# Editing a minibinder against the recombinase XerC

The target was XerC from Leptospirillum, a tyrosine recombinase of the family that cuts and rejoins DNA at specific sites. The site addressed by the 69-residue binder was largely helical, with flanking loops, and mixed hydrophobic patches with histidines and charged side chains. All structures and binding outcomes described here came from prediction, and none was measured.

Target sequence: MTPGLRDLLDLFEQDLTVGSGSAQNTIRSYLLDLYAFEKYLSEQSQGLSLLDFPESEVLAYFTFRSDLSVRSRSRMLSAIRKWILFLERQGYPGSDLSRIPSPRLSADLPTVLSKEEVRRLLDAPSDDDPEGIRDRAMLALLYASGIRVTELVELTIDRVDLKEAVIRVQGKGDKERLTFMDEEAIERIRTYLEQVREKIARKEKILFLTRLSKGFTRQGVWVMVKKHGKLAGIQSDLTPHTLRHSFATHLLMNGMDIRSIQLLLGHADIQTTEIYTKVDISNLSKELSEKHPRGQADQENPSVTKPDPSQE

Starting binder sequence: PKKSGYTDEELFSMLKEAWSNPDAARDAKVAKARAEGKSEEAVQAVRDYYKNYRIKLFIQYLYLADADD

Co-folded model of the target and the binder:
Amino acid sequence: MTPGLRDLLDLFEQDLTVGSGSAQNTIRSYLLDLYAFEKYLSEQSQGLSLLDFPESEVLAYFTFRSDLSVRSRSRMLSAIRKWILFLERQGYPGSDLSRIPSPRLSADLPTVLSKEEVRRLLDAPSDDDPEGIRDRAMLALLYASGIRVTELVELTIDRVDLKEAVIRVQGKGDKERLTFMDEEAIERIRTYLEQVREKIARKEKILFLTRLSKGFTRQGVWVMVKKHGKLAGIQSDLTPHTLRHSFATHLLMNGMDIRSIQLLLGHADIQTTEIYTKVDISNLSKELSEKHPRGQADQENPSVTKPDPSQE
Amino acid sequence: PKKSGYTDEELFSMLKEAWSNPDAARDAKVAKARAEGKSEEAVQAVRDYYKNYRIKLFIQYLYLADADD
Repeated sequence: MTPGLRDLLDLFEQDLTVGSGSAQNTIRSYLLDLYAFEKYLSEQSQGLSLLDFPESEVLAYFTFRSDLSVRSRSRMLSAIRKWILFLERQGYPGSDLSRIPSPRLSADLPTVLSKEEVRRLLDAPSDDDPEGIRDRAMLALLYASGIRVTELVELTIDRVDLKEAVIRVQGKGDKERLTFMDEEAIERIRTYLEQVREKIARKEKILFLTRLSKGFTRQGVWVMVKKHGKLAGIQSDLTPHTLRHSFATHLLMNGMDIRSIQLLLGHADIQTTEIYTKVDISNLSKELSEKHPRGQADQENPSVTKPDPSQE
Repeated sequence: PKKSGYTDEELFSMLKEAWSNPDAARDAKVAKARAEGKSEEAVQAVRDYYKNYRIKLFIQYLYLADADD
């Protein structure tokens, strides 16, 4: 670490203490995160440092540090953002992108289920009892459409078009998006509607109901997913986003462009009316049909399986 | 914006920038390893690390984009 950088980090610490009112433990964590990132930058290529790095190196760093928890990544991203804003207030110039990364290989892809693991999970619930039929439909929809668990629990029947294979999803901030279903999800939802929901629904508009004829909580769906994950023999630590991230990653591996995936997942700041013309809907639906993992039989990427922490 | 202070579009721009250069990074690292006299096994390990590198970057983007959920 250069003396100039050390002086700036000392000033940054003072800025966080006095200017932001951050707790001392939070400030210490931010500084430790920045020290670790500086070490990474100095090892990757000549000329990279906290004073001069492209923001894209943050994603490269998290690829290198695939061991970090979601919380640790979020904290570190916050520290980096505050550091960049501090440098801008100091009048420090932007980054120079003429750099070449240095080697250190920690090679495994982050945890995404293989297509085989997804198949086992989606087939884990029983197909001959009401709760199993429901759970099979819920899991198939999560994977086929990539929606969030919070979106699943709020999904109403009127937002699902089984004929056109379209779901209108309402996300945060009244933003809506379209996503789609494959044939398996459609058939499982149809079976659930006809054999289970019709017999227990009263006035409820929510698509997926508990045995008490009420909508699920997010926690209730999460418990259901973990139960079937255990029954399916999935060794990886499941998260609430595991099926959604598996879906997105499988689409990427099948050649779908990242902008289309961004739109399907609701990661765009664009309103539905700005994106979805009839032509855009047709093109997206066709690309998804061609690139959907269930239409790409037996593709599997074993390298997306998270390594066992007991192995190096 | 997310708790980190980043917007969805800022995170996606970060992904797009990282996405543009993975082959150049790999090739430079391979050339460096060969200039340093590293074994072909070491060169292959570099190539293996950058195999699927765009997928690795994308998975990290997904974690950040959904971090507040």

Each mutant was compared with the baseline, the best design up to that point, which initially was the starting binder.

## The target's His267 and the binder's N-terminal loop

The first mutant, Y61F, removed the hydroxyl from Tyr61 in the binder's second helix. That tyrosine had rested against target His267 and hydrogen-bonded to it. Engagement with the target was predicted to fade, and the edit was dropped. Phe61 only grazed target Leu59 and His267, and the binder shifted, suggesting that the hydroxyl had helped hold the ring in place.

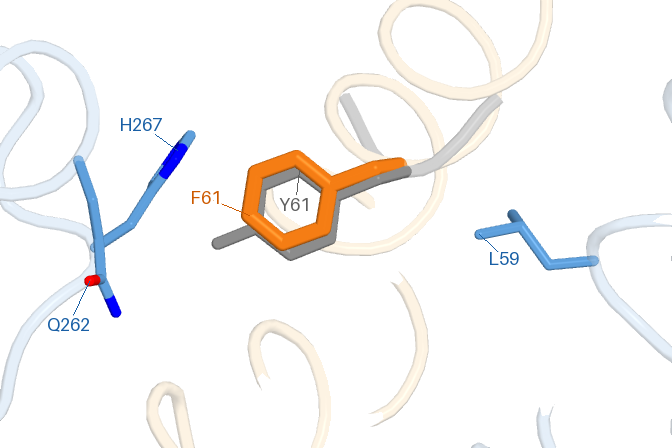
Y61F beside target Leu59, Gln262 and His267, with the old side chain in gray, the new one in orange and target residues in blue. The close-ups each come from a single predicted structure, whose polar contacts are dashed; the text follows the consensus of the predictions, so the two can differ.

K3A shortened Lys3, a binder loop residue that had brushed target Ser78. In the prediction, it neither helped nor hurt binding, so the baseline stood. Ala3 had no lasting contact, while binder Lys2 came near the like-charged target Lys172. The original lysine had probably contributed little.

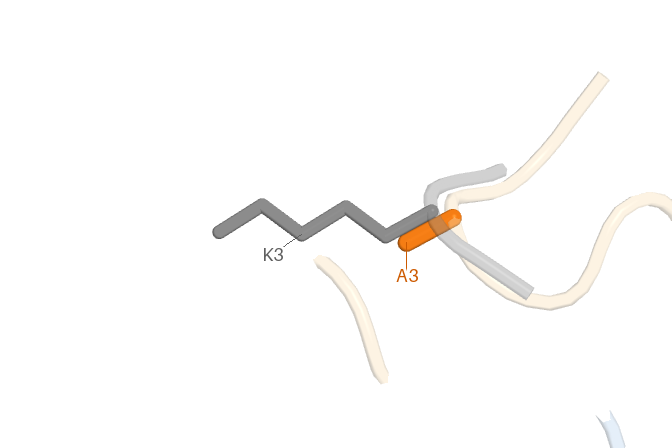
K3A, with no target residue near enough to be drawn.

A65G removed the methyl group of binder Ala65, which had sat against target His267. It left the modelled hold on the target far looser than the baseline's and was discarded. The mutant could not be placed reliably on XerC. Glycine offers no side chain for packing and makes a helix costlier to form, and either effect might have unsettled this end of the second helix.

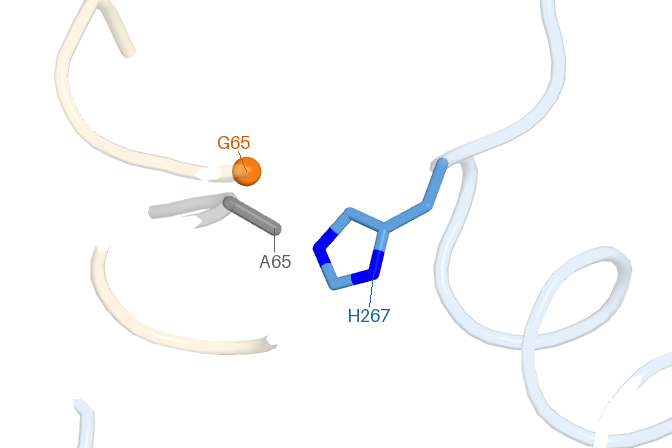
A65G laid onto the baseline's pose, beside target His267.

## The helical face around target Leu59 and Thr63

The next mutant combined A18N/K56S/Q60T/L64M. Binder Ala18 had skimmed target Ser56, and binder Lys56 had leaned on target Thr63. Binder Gln60 had met target Phe62 and Thr63 and hydrogen-bonded to Arg73, while binder Leu64 had lain against target Phe62 and Leu77. The predicted interaction was essentially unaffected, and the set was not kept.

In a shifted pose, binder Asn18 hydrogen-bonded to the backbone of target Ser56, and binder Thr60 bonded to target Thr63 while touching Leu59. The binder's Ser56 and Met64 made only glancing contacts. New polar bonds may have offset lost packing, though the edits could not be judged separately.

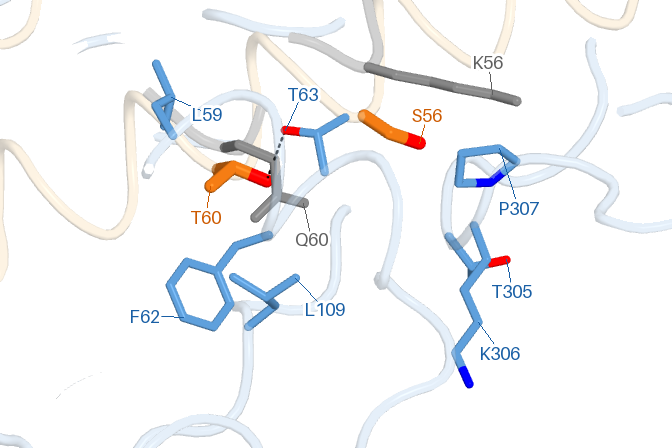
Q60T and K56S among target residues including Leu59, Phe62, Thr63 and Leu109.

Q60M alone replaced the binder glutamine that had contacted target Phe62, Thr63 and Arg73. Engagement was expected to remain steady, and the baseline was retained. Met60 stretched along target Leu59, Phe62, Thr63, Ser66 and Arg73, without the hydrogen bond to the arginine. Broader packing by a flexible nonpolar chain apparently made up for that bond and no more.

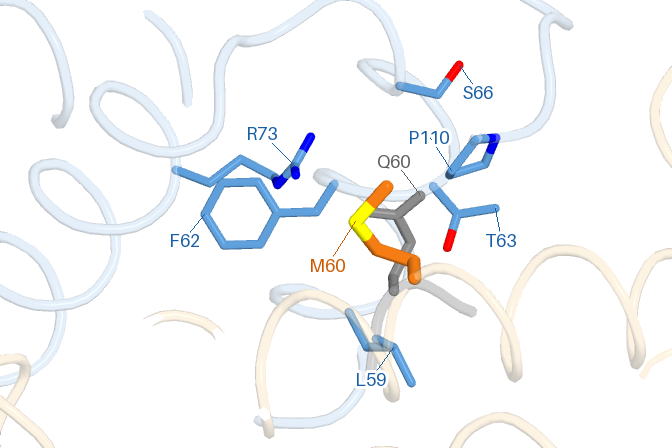
Q60M with target Leu59, Phe62, Thr63, Ser66, Arg73 and Pro110.

## The patches at target Ile258 and Arg148

L15W/E17Q/K29S/D69W altered the binder's first helix and its C terminus. Binder Leu15 had contacted target Leu59 and Ile258, binder Glu17 had touched target Ser56, and binder Lys29 had lacked a regular partner. Binder Asp69 had formed a salt bridge with target Arg148 and a hydrogen bond with target His241. Together the edits hurt predicted binding, and none was carried forward.

No dependable bound arrangement emerged, so new contacts could not be read. Losing the acidic side chain beside target Arg148, or crowding the interface with tryptophan, were plausible causes that this mutant could not separate.

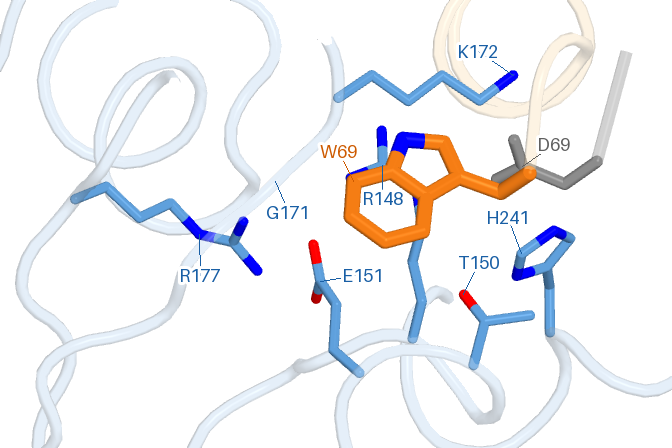
D69W laid onto the baseline's pose, near target residues including Arg148, Lys172, Arg177 and His241.

K16Q neutralized binder Lys16, which had made marginal contact with target Ile258. The edit left the computed hold tighter, and this mutant became the baseline. Gln16 touched target Ile258 just as lightly, so local contacts did not explain the gain. Elsewhere, binder Tyr53 eased off target Thr63, and binder Asp8 no longer lay close to target Asp269, which may have relieved some repulsion.

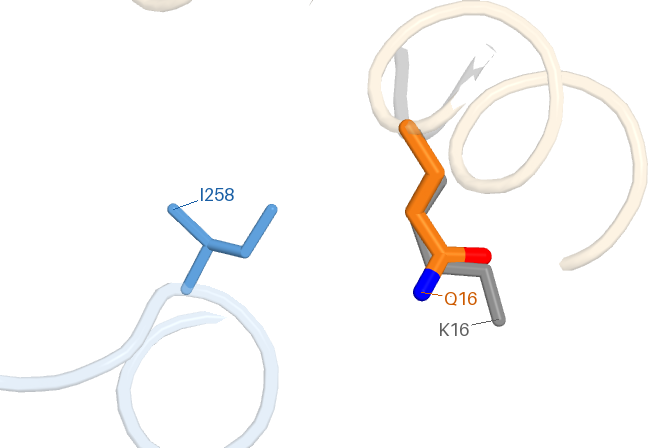
K16Q next to target Ile258.

## The surfaces at target Phe64 and Leu252

Y53R, made on the K16Q baseline, replaced a second-helix tyrosine that had only skirted target Ala60 and Thr63. The modelled interaction benefited, and the baseline became K16Q/Y53R. Arg53 lay against target Phe64, and the pose shifted. The binder's N-terminal loop left target Leu77 and Arg81, binder Tyr6 settled against target Arg99, and binder Glu10 formed a salt bridge with that arginine. A flexible polar side chain may have suited position 53 better than a rigid ring.

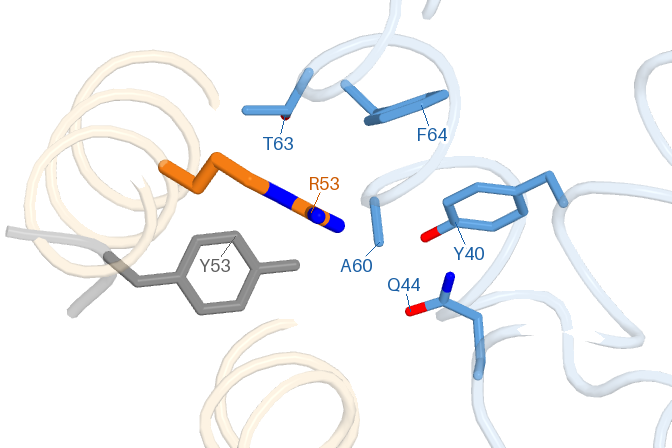
Y53R with target Tyr40, Gln44, Ala60, Thr63 and Phe64.

W19F shrank binder Trp19, which had covered target Leu252 and Ile258. Predicted engagement stayed about level, and the edit was not adopted. Phe19 reached the same residues, although binder Phe58 lost its contact with target Ile258. The smaller aromatic ring seemed sufficient for this hydrophobic patch.

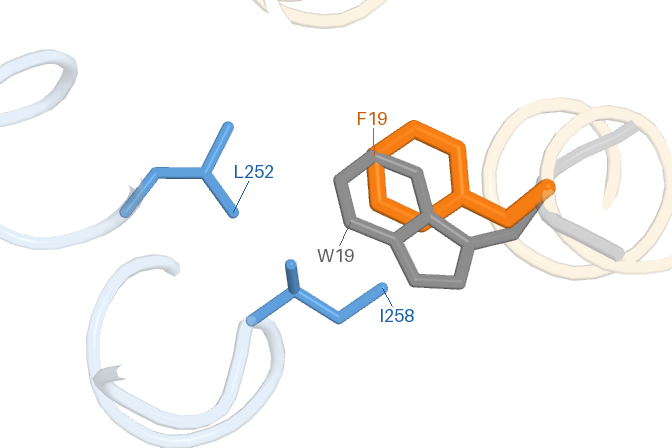
W19F against target Leu252 and Ile258.

R53Q exchanged the binder arginine that had rested on target Phe64 for a neutral amide. It neither helped nor hurt computed binding, and Arg53 stayed. Gln53 only brushed target Thr63 and Phe64, and the binder's Tyr6 and Glu10 lost target Arg99. The earlier gain therefore probably owed more to replacing tyrosine than to the positive charge or those particular contacts.

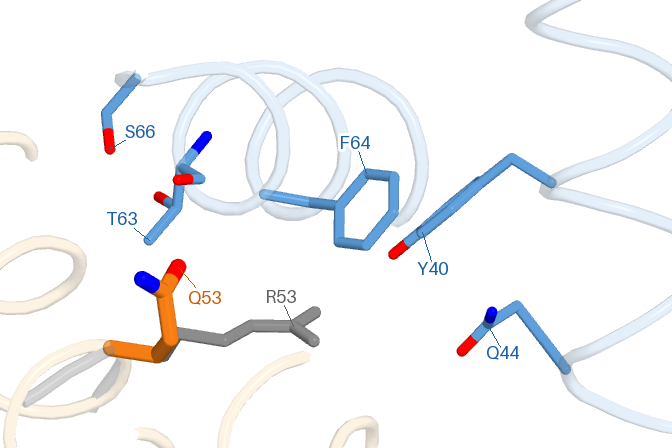
R53Q with target Tyr40, Gln44, Thr63, Phe64 and Ser66.

## The target loop from Leu109 to Val112

W19F/P22A/I59Q/Q60Y edited both binder helices. Binder Trp19 had lain on target Leu252 and Ile258, while binder Pro22 had made no consistent contact. Binder Ile59 had nestled among target Leu109, Pro110, Val112 and Thr249. In this baseline, binder Gln60 had touched target Leu59 and Leu109 and hydrogen-bonded to target Thr63 and the Leu105 backbone. The combination left the predicted hold tighter, and all four edits joined the baseline.

Binder Tyr60 lay across target Leu59, Thr63 and Leu109. Binder Gln59 kept target Val112, binder Phe19 kept target Ile258, and binder Ala22 still had no steady partner. The binder's Glu9 and Arg53 also gained hydrogen bonds to the target backbone at Asp269 and Ala60, respectively. The tyrosine may have filled the space between the target's helix and loop, and replacing proline may have steadied the binder's first helix. No single edit could be credited, although W19F alone had been neutral.

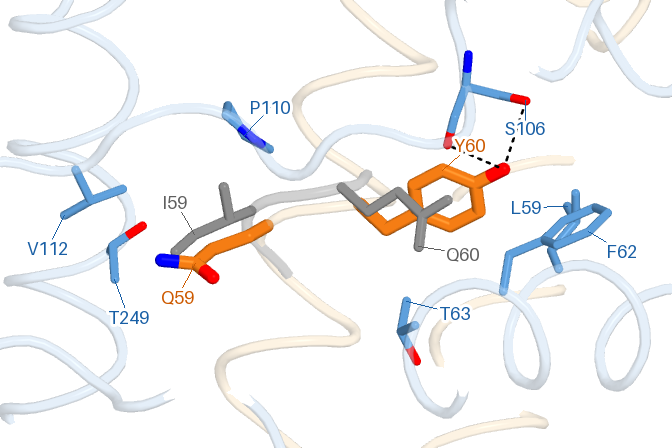
Q60Y and I59Q with target Leu59, Phe62, Thr63, Ser106, Pro110, Val112 and Thr249.

## Contacts near target His267, Leu252 and Ser56

A65V enlarged the binder alanine that had abutted target His267. The computed interaction was largely unaffected, so alanine was retained. Val65 preserved the histidine contact, while some others lapsed, including that of binder Asp8 with the same residue. Read alongside A65G, this suggested that the position needed a side chain but gained nothing from the added bulk.

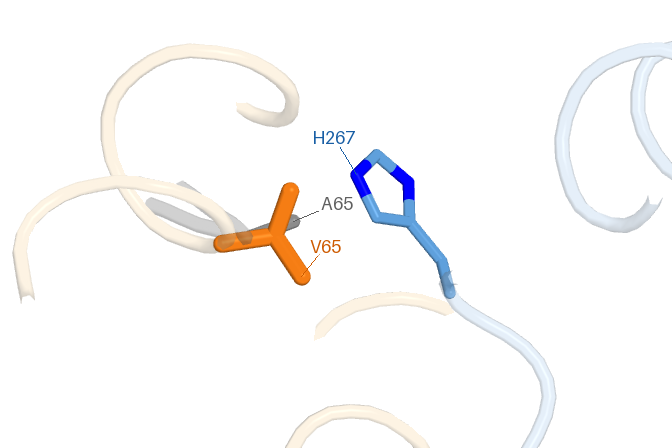
A65V beside target His267.

R54Y replaced binder Arg54, which had scarcely reached target Leu252. It made no clear difference to predicted binding and was set aside. Tyr54 was equally peripheral, which probably explained the tolerance. Farther away, the binder's N-terminal region traded contacts with target Arg99 for contacts with Ser102.

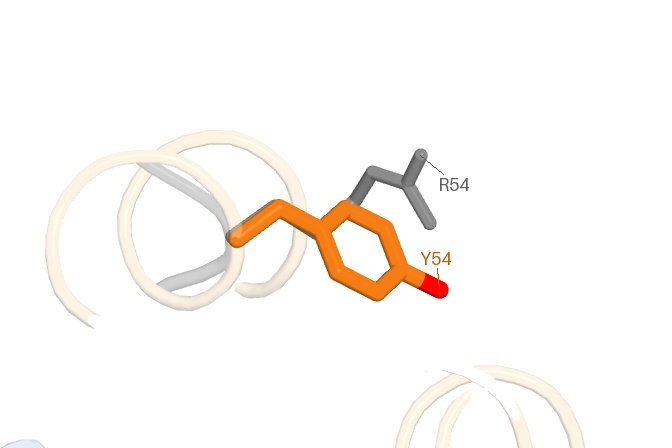
R54Y, with no target residue close enough to appear.

A18V added bulk at binder Ala18, which had lightly touched target Ser56, Glu57 and Ala60. It left the modelled hold about as it was, and the baseline did not change. Val18 fitted more closely against target Ser56 and Ala60, but binder Asn21 lost its packing with target Glu57, and binder Arg53 lost hydrogen bonds to target Ala60 and Thr63. The local gain and the neighboring losses may have cancelled.

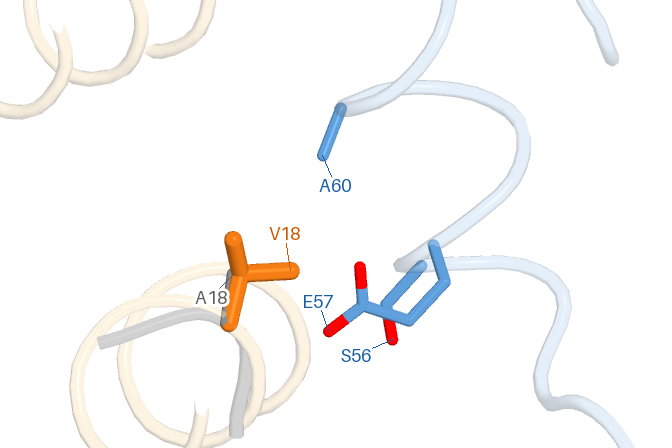
A18V with target Ser56, Glu57 and Ala60.

## The whole interface

The best design carried K16Q/W19F/P22A/Y53R/I59Q/Q60Y. It was predicted to bind far better than the starting binder, and its interface was modelled with confidence.

Final binder sequence: PKKSGYTDEELFSMLQEAFSNADAARDAKVAKARAEGKSEEAVQAVRDYYKNRRIKLFQYYLYLADADD

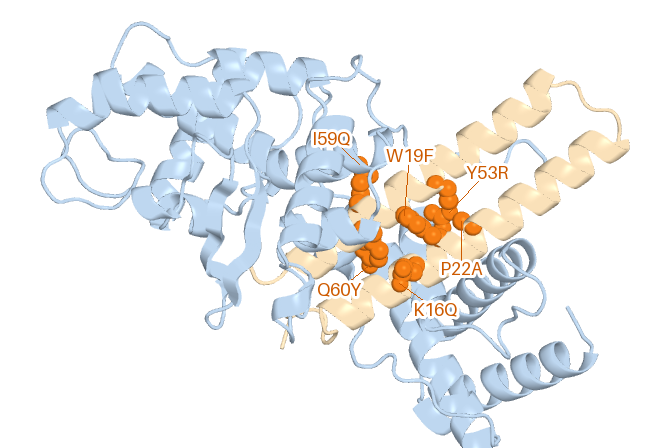
The final complex, with the target in pale blue, the binder in pale orange and side chains that differ from the start as orange spheres.

The predictions favored a hydrophobic core bordered by polar anchors. Binder Phe12 and Phe19 covered target Ile258, while binder Phe58 and Leu62 lay along the target helix bearing Ala248. The binder's acidic Asp66 and Asp69 paired with target Arg148, and Asp66 also reached target Arg244, His245 and His267. Binder Phe12, Phe58, Leu62 and Asp66 were never edited, so their importance was inferred from contacts alone.

Among the edited binder positions, the predictions favored a hydrogen-bonding tyrosine at 61 and alanine or valine at 65, both facing target His267. They preferred glutamine to lysine at 16 and a flexible polar residue at 53, and accepted either tryptophan or phenylalanine at 19. Binder Ala22, Gln59 and Tyr60 were supported only as part of a group. The changes to avoid were glycine at 65 above all, loss of the hydroxyl at 61, and the combination that put tryptophans at 15 and 69.